# How a nanobody meets an acidic patch on a TfoX N-terminal domain protein

The starting design is a 119-residue nanobody that rests all three CDRs on its target, a TfoX N-terminal domain-containing protein from Hyphomicrobiales. The structures and binding effects here are computed rather than measured, so they may be mistaken.

Target: MDAEAIRDVFQAFGSVGIRRMFGGQGIYRDGVMFALESDGALYLKADDETVDRFRDRGSQPFSYRTKDGRTTIMSYWLIPESALDDPEDAADLACAALGAALRSKASGMKKAKKPLSTRRPRKSVSEPAL

Starting design: EVQLVESGGGLVKPGGSLRLSCAASGFSVSVGRLAWFRQAPGKEREFVSKIEYSGSTNYADSVKGRFTISRDNAKNSLYLQMNSLRAEDTAVYYCARLGRRRGIPYIIWGQGTLVTVSS

Predicted complex (target, then binder):
Amino acid sequence: MDAEAIRDVFQAFGSVGIRRMFGGQGIYRDGVMFALESDGALYLKADDETVDRFRDRGSQPFSYRTKDGRTTIMSYWLIPESALDDPEDAADLACAALGAALRSKASGMKKAKKPLSTRRPRKSVSEPAL
Amino acid sequence: EVQLVESGGGLVKPGGSLRLSCAASGFSVSVGRLAWFRQAPGKEREFVSKIEYSGSTNYADSVKGRFTISRDNAKNSLYLQMNSLRAEDTAVYYCARLGRRRGIPYIIWGQGTLVTVSS
């Protein structure tokens, strides 16, 4: 999927940055990666707050095999096919993806200052590592 | 602005062939669901063929085996190759983008190109 096609999908979301990365392209808003493209498919960042939207629409997470033969599953989920021709639906999903990406970034910043006494209940938000 | 411009219509004898073109602007055909429709005089517009994001194609029963839909991402264009034409294929042919707004289906139409199949 070329950059013009990616920008067309996200036209109602607004301006995005696109950069090559290993195995595909990273898609950014204001320096924050919220989506990726691999083998002609778009995947959107999701977390515990947003992932049910993707599951409920029949989506699946991006995965790849590492050199040691393990399957790695990333916190990026296939964009629902119906959103590819619905710019406002794609924009809503992209907003949710940007929110998930920002929450992941904030979580990563907190690990250096994590107090031991603030362990979360099992039902608190859990961001998959990456 | 999204625009679709058809060309290649004309007069052809029964059994002949014609290739319709649709130049797209304002979007990429590589991510669009694209279709051809036709409207004969005094009839409702009817589906002819579509191409999905995957490249999967579908055809109306009346044109299967005779018509071929294709796209060229480099030229940002949609095509309809029409072979073994019959008098009943006489119609205005429309290029269409199949879209949605907040889940509500809508269609962006071209202006149409006339195909006349006559002796």

Numbering is sequential along each chain, with no antibody scheme. Every change is in the binder, and every Asp or Glu named belongs to the target.

In CDR1, Ser28 lies against target Ala5, and Val31 against target Met1, Ala5 and Val9, while Arg33 forms a salt bridge with Asp85. Tyr53 of CDR2 covers target Glu81, Leu84 and Asp85 and hydrogen bonds to Asp85. In CDR3, Arg100 pairs its backbone with that of Asp85 and leans on Asp86. Binder Arg102 and Gly103 make backbone hydrogen bonds to Asp86, and Arg102 also touches Glu88.

## The CDRs around Asp85

Trial 1 is Tyr53Arg, and predicted binding to the target is higher. The tyrosine's hydrogen bond to Asp85 and contact with Glu81 go, as does binder Val31's contact with target Val9. Arginine still lies along target Leu84 and Asp85 and adds a hydrogen bond to the Leu84 backbone. A positive charge probably suits these acidic surroundings better than a neutral ring. This becomes the running best.

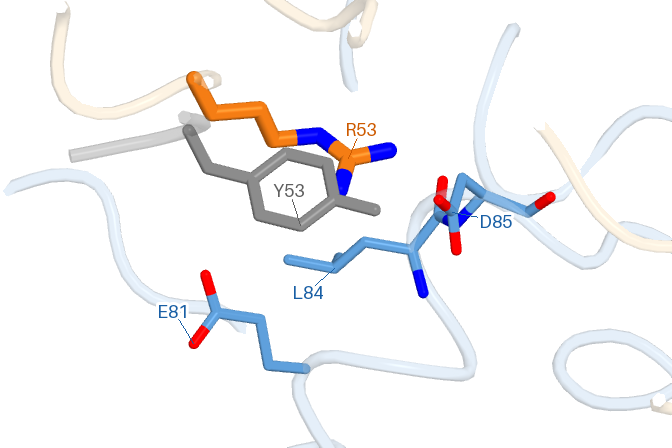
Tyr53Arg, with the old side chain in gray, the new one in orange, and target Glu81, Leu84 and Asp85 in blue. Throughout, dashed lines are the polar contacts of just the one model drawn; a bond that most other predictions lack is treated as absent in the text.

Trial 2 combines Val31Ile with Arg100Tyr, which likely favors complex formation. Valine by now touches only target Ala5, and the larger isoleucine also reaches Met1, a natural hydrophobic partner. Tyr100 keeps the backbone bond to Asp85 and the Asp86 contact. Elsewhere, binder Arg101 meets target Pro87 and binder Arg33 loses its salt bridge. Neither change can take the credit alone, and both carry forward.

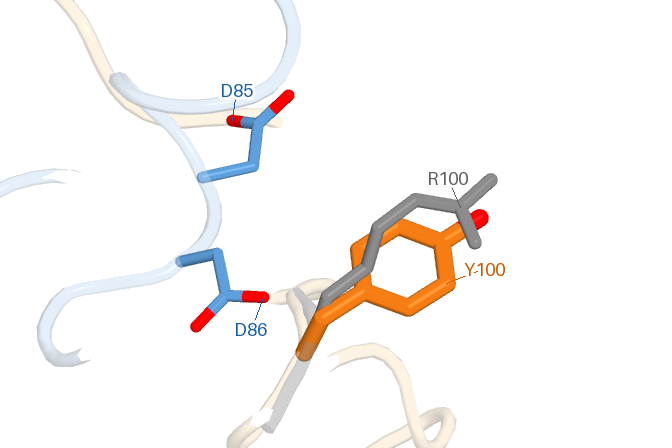
Arg100Tyr beside target Asp85 and Asp86.

Trial 3 swaps in Arg53Phe, which is expected to leave a far weaker binder. In the running best, Arg53 now forms salt bridges with Glu81 and Asp85. Phenylalanine keeps only the contact with target Leu84 and has nothing to offer a carboxylate. Binder Arg33 regains its bridge to Asp85, apparently too little to compensate. Arg53 stays.

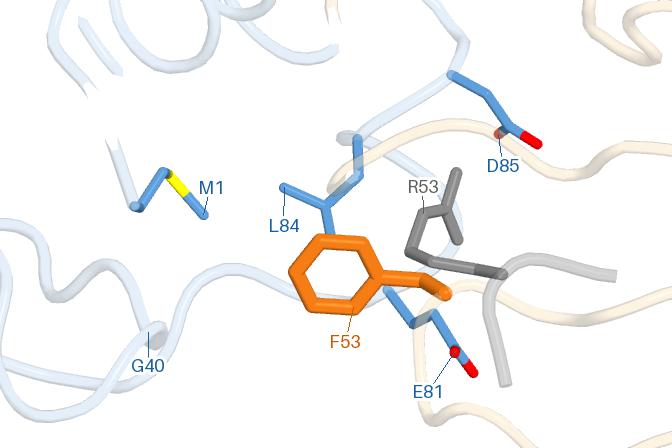
Arg53Phe among target Met1, Gly40, Glu81, Leu84 and Asp85.

Trial 4 makes Gly26Ser and Tyr100Arg, and predicted affinity stays about level with the running best. Position 26 only grazes Glu4 and Asp8 with either residue. Position 100 keeps its backbone bond and Asp86 contact, though binder Arg101 leaves target Pro87. A contact made through the backbone plausibly tolerates either side chain. Neither change is kept.

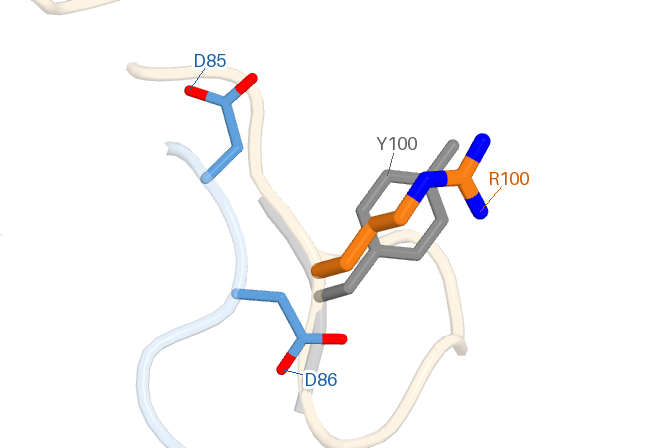
Tyr100Arg next to target Asp85 and Asp86.

## Asp8 and the stretch from Glu81 to Pro87

Trial 5 pairs Arg97Leu with Tyr100Arg, and computed binding is lower. Arg97, at the base of CDR3, forms a salt bridge with Asp8, whereas leucine finds no lasting contact. Binder Ser28 picks up hydrogen bonds to Asp8, and position 100 holds its contacts. Since Tyr100Arg also appears in the neutral trial 4, the lost bridge is the likelier cause. The running best stands.

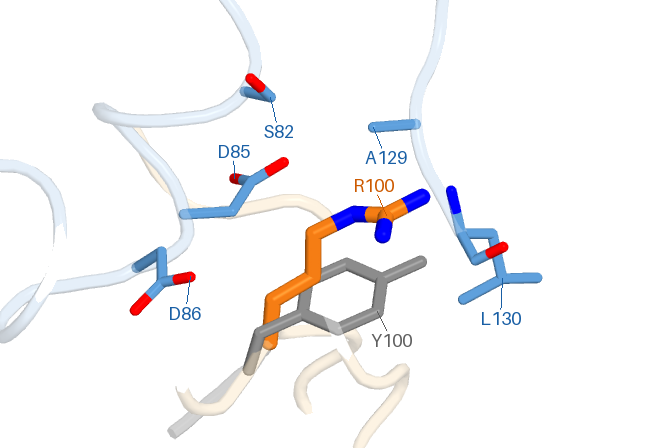
Tyr100Arg with target Ser82, Asp85 and Asp86.

Trial 6, Arg53Tyr, likely disfavors complex formation by a wide margin. The variant cannot be placed reliably on the target, so there are no new contacts to read. The change does remove the charge that pairs with Glu81 and Asp85, and the result agrees with trial 1. Arginine is retained.

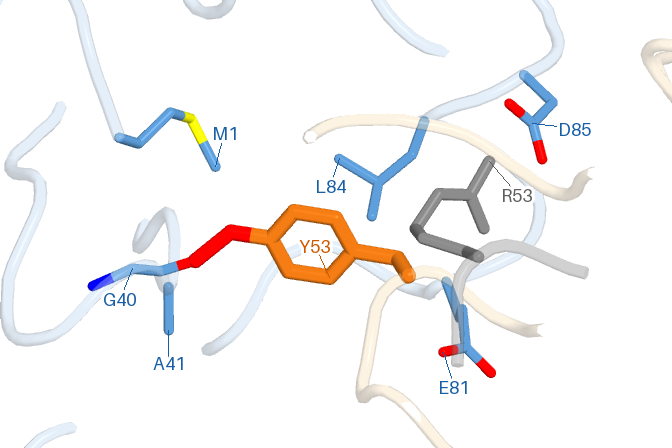
Arg53Tyr near target Met1, Glu81, Leu84 and Asp85.

Trial 7 brings in Gly99Arg and Tyr100Leu, which are predicted to make a stronger binder. Where glycine hardly reaches Asp85, Arg99 forms a salt bridge with Asp8 and lies against target Pro87, which binder Arg101 gives up. Leu100 preserves the backbone bond and rests on Asp85 as well as Asp86. Binder Arg102 also gains a bridge to Asp92. The added charge pairing is a plausible explanation, though the changes are not tested separately. Both enter the running best.

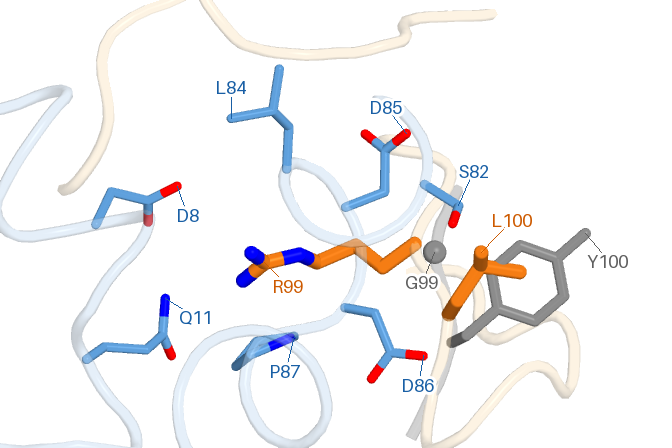
Gly99Arg and Tyr100Leu with target Asp8, Asp85, Asp86 and Pro87.

Trial 8 makes Arg53Phe and Leu100Arg, and against the new running best it sharply lowers modelled affinity. The phenyl ring covers target Glu81, Leu84 and Asp85 but cannot replace the salt bridges. Arg100 keeps the backbone bond and loses leucine's packing against Asp85, which binder Arg33 now bridges. Trial 3 points to position 53 as the main problem. Both changes are dropped.

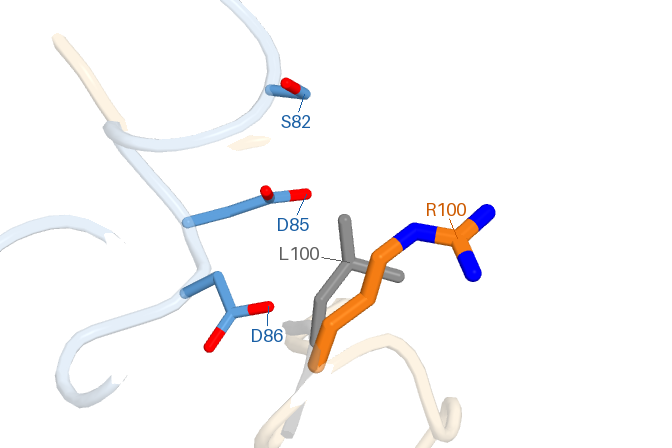
Leu100Arg alongside target Ser82, Asp85 and Asp86.

## CDR3 along Asp86 to Asp92, and the flanking contacts

For trial 9, Arg53Ser with Arg102Tyr, predicted binding is lower. The short serine only brushes Asp85. Tyr102 keeps the backbone bond to Asp86 and trades salt bridges with Glu88 and Asp92 for packing against them and a hydrogen bond to Asp92. Binder Arg99 also loses its bridge to Asp8. With charge pairing lost in several places, the cost cannot be assigned from this trial alone. Neither change is adopted.

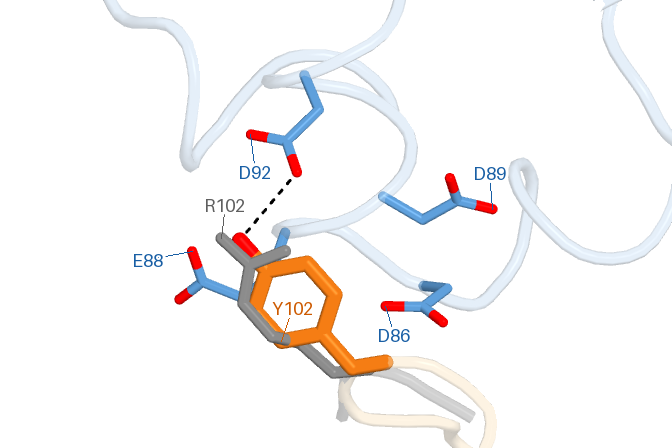
Arg102Tyr facing target Asp86, Glu88, Asp89 and Asp92.

Trial 10, Arg97Asn plus Arg102Lys, likely disfavors complex formation. Asn97 lets go of Asp8. Lys102, although still positive, keeps only the backbone bond to Asp86. Binder Arg99 also leaves target Asp8 and Pro87, and binder Phe27 loses a backbone bond to Glu4, which suggests a looser hold on the target's N-terminal helix. The running best is unchanged.

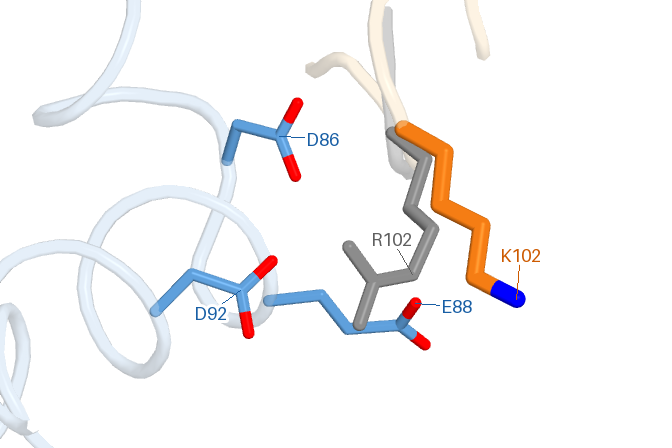
Arg102Lys with target Asp86, Glu88 and Asp92.

Trial 11 swaps in Arg53Tyr and Leu100Arg, and the expected result is a much weaker binder. Tyr53 looks well seated, covering target Glu81, Leu84 and Asp85 and hydrogen bonding to the side chain and backbone of Asp85. Arg100 behaves as in trial 8. Neutral hydrogen bonds seem a poor substitute for the salt bridges of Arg53, and the pair is set aside.

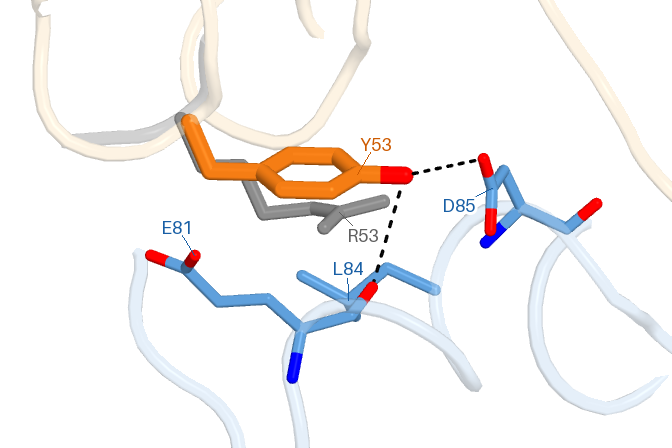
Arg53Tyr at target Glu81, Leu84 and Asp85, with the old binder laid onto the new pose.

Trial 12 makes Phe27Tyr and Arg53Tyr, and predicted affinity falls far below the running best. Position 27 loses its backbone bond to Glu4 and only skims the target. Tyr53 again offers packing and a hydrogen bond in place of salt bridges, while binder Arg99 shifts from Asp8 to the Asp85 backbone. Arg53Tyr alone could explain the drop, so the effect of Tyr27 is unclear. Neither carries forward.

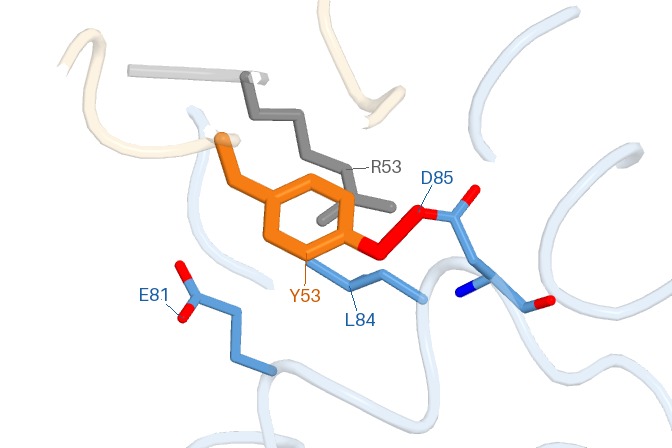
Arg53Tyr against target Glu81, Leu84 and Asp85.

For trial 13, Arg99His with Arg102Ser, computed binding is far lower. His99 stays on target Pro87 and bonds to the Asp85 backbone, but loses the Asp8 bridge. Ser102 retains the backbone bond to Asp86 and no longer reaches Glu88 or Asp92. Shorter, largely uncharged side chains probably leave too much of this acidic surface unpartnered. The running best holds.

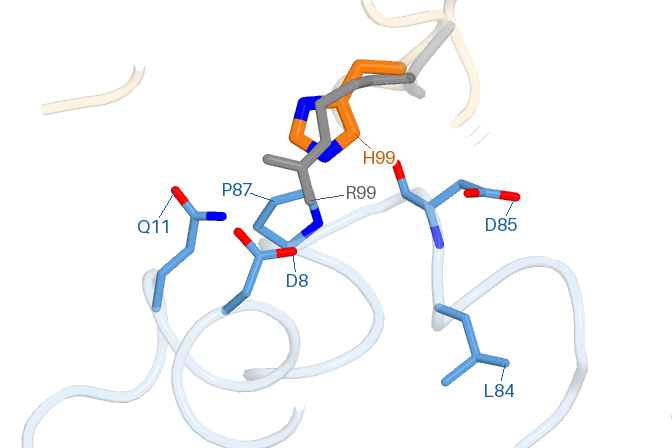
Arg99His among target Asp8, Gln11, Leu84, Asp85 and Pro87.

Trial 14, Arg97Lys with Gly103Asn, likely disfavors complex formation strongly. Lysine keeps the charge but not the Asp8 bridge, perhaps because it lacks arginine's reach and broad guanidinium group. Asn103 makes the same backbone bond to Asp86 as glycine, so the contacts do not explain any cost it may add. Both are discarded.

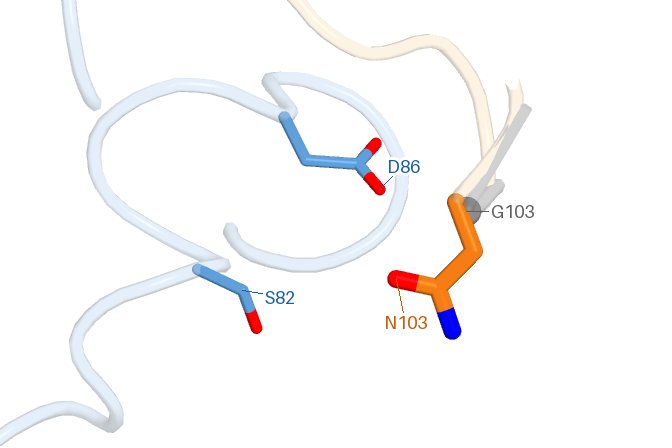
Gly103Asn beside target Ser82 and Asp86.

Trial 15 introduces Arg101Lys and Arg102Tyr, which are expected to give a stronger binder. Arg101 makes only glancing contact with Asp86 and Glu88, whereas Lys101 settles against Glu88. Tyr102 gives up the salt bridges but lies across Glu88 and Asp92, hydrogen bonds to Asp92 and keeps the Asp86 bond. It does the same in trial 9, which suggests Ser53 is the liability there. The gain here belongs to the pair, and both join the running best.

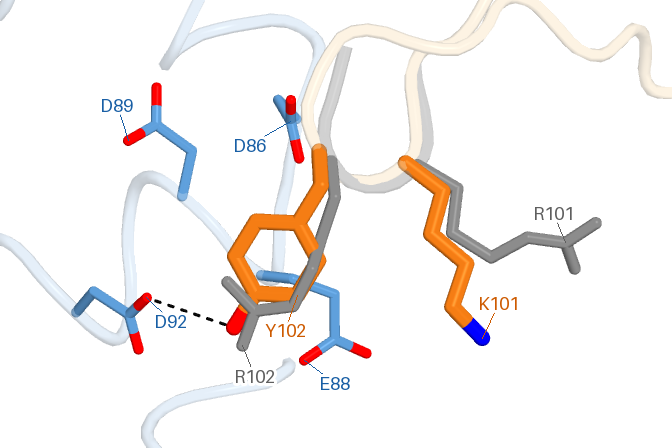
Arg101Lys and Arg102Tyr with target Asp86, Glu88, Asp89 and Asp92.

## The side chains facing Asp85

Trial 16 makes Arg33His and Arg99Asn, which greatly lowers predicted affinity from that baseline. In the running best, Arg33 rests on Asp85, and Arg99 now bonds to the Asp85 backbone and lies on target Pro87. Both shorter replacements scarcely reach Asp85, though binder Ile31 gains contact with Asp8. Neither arginine has a salt bridge to lose, so reach or overall charge may be what matters. Both arginines stay.

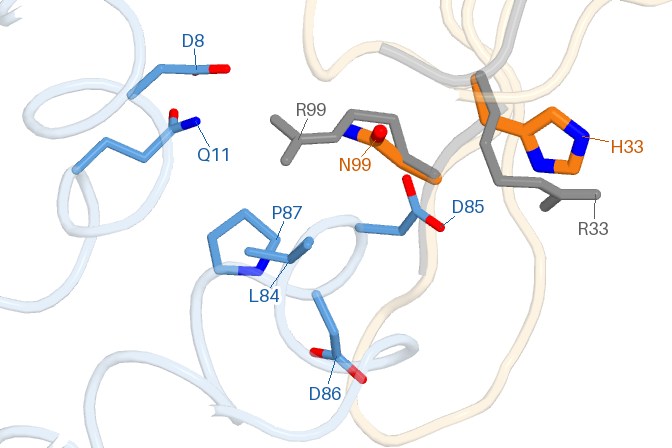
Arg33His and Arg99Asn around target Asp8, Leu84, Asp85, Asp86 and Pro87.

Trial 17 repeats Arg53Tyr and Leu100Arg on the updated running best, and modelled binding is far lower. Tyr53 touches only target Glu81 and Leu84. Binder Arg100 and Arg33 now bridge to Asp85, while Lys101 loses its packing against Glu88 and Tyr102 against Asp92. Salt bridges from other positions apparently cannot stand in for those of Arg53. The changes are not kept.

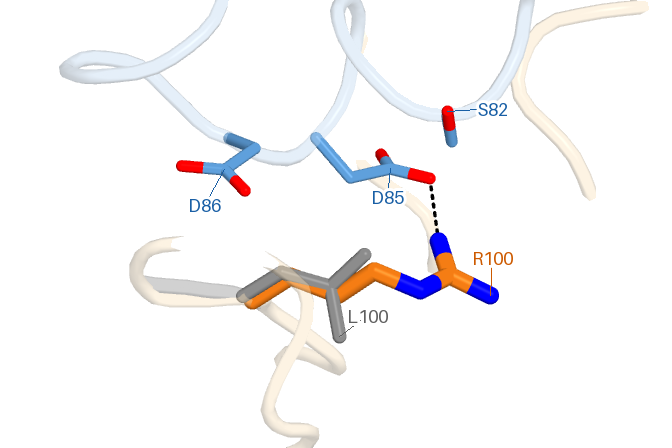
Leu100Arg near target Ser82, Asp85 and Asp86.

## The whole interface

The best design overall comes from trial 15 and is predicted to bind far better than the start, with a confidently modelled interface. It carries Val31Ile, Tyr53Arg, Gly99Arg, Arg100Leu, Arg101Lys and Arg102Tyr.

Final design: EVQLVESGGGLVKPGGSLRLSCAASGFSVSIGRLAWFRQAPGKEREFVSKIERSGSTNYADSVKGRFTISRDNAKNSLYLQMNSLRAEDTAVYYCARLRLKYGIPYIIWGQGTLVTVSS

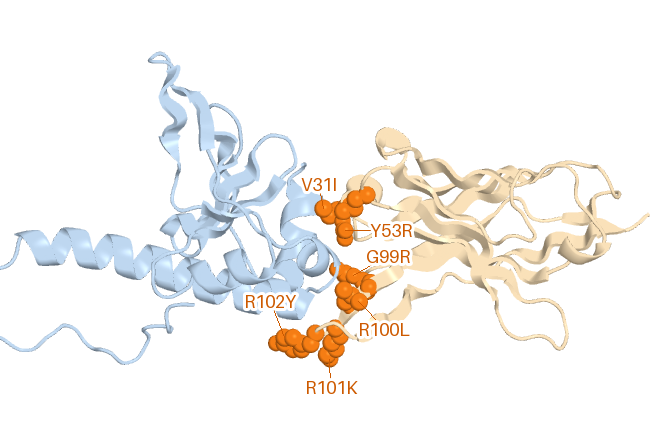
The final complex, with the target in pale blue, the binder in pale orange, and side chains that differ from the start as orange spheres.

Against this acidic site, the predictions favor well-placed arginines. The clearest is binder Arg53, which pairs with Glu81 and Asp85 while lying on target Leu84. Arg97 facing Asp8 and Arg99 on target Pro87 also look valuable, as may Arg33 beside Asp85, though that evidence comes from paired changes.

They also favor a CDR3 whose backbone at positions 100, 102 and 103 bonds to Asp85 and Asp86. The best combination has leucine at 100, lysine at 101 and a tyrosine at 102 that spans Glu88 and Asp92, with isoleucine at 31 on the hydrophobic patch of target Met1, Ala5, Val9 and Leu84.

The predictions argue against aromatic residues or serine at 53, shorter side chains at 97 and 99, and treating lysine as an automatic substitute for arginine. Nor do they reward positive charge everywhere: the best design does without it at 100 and 102.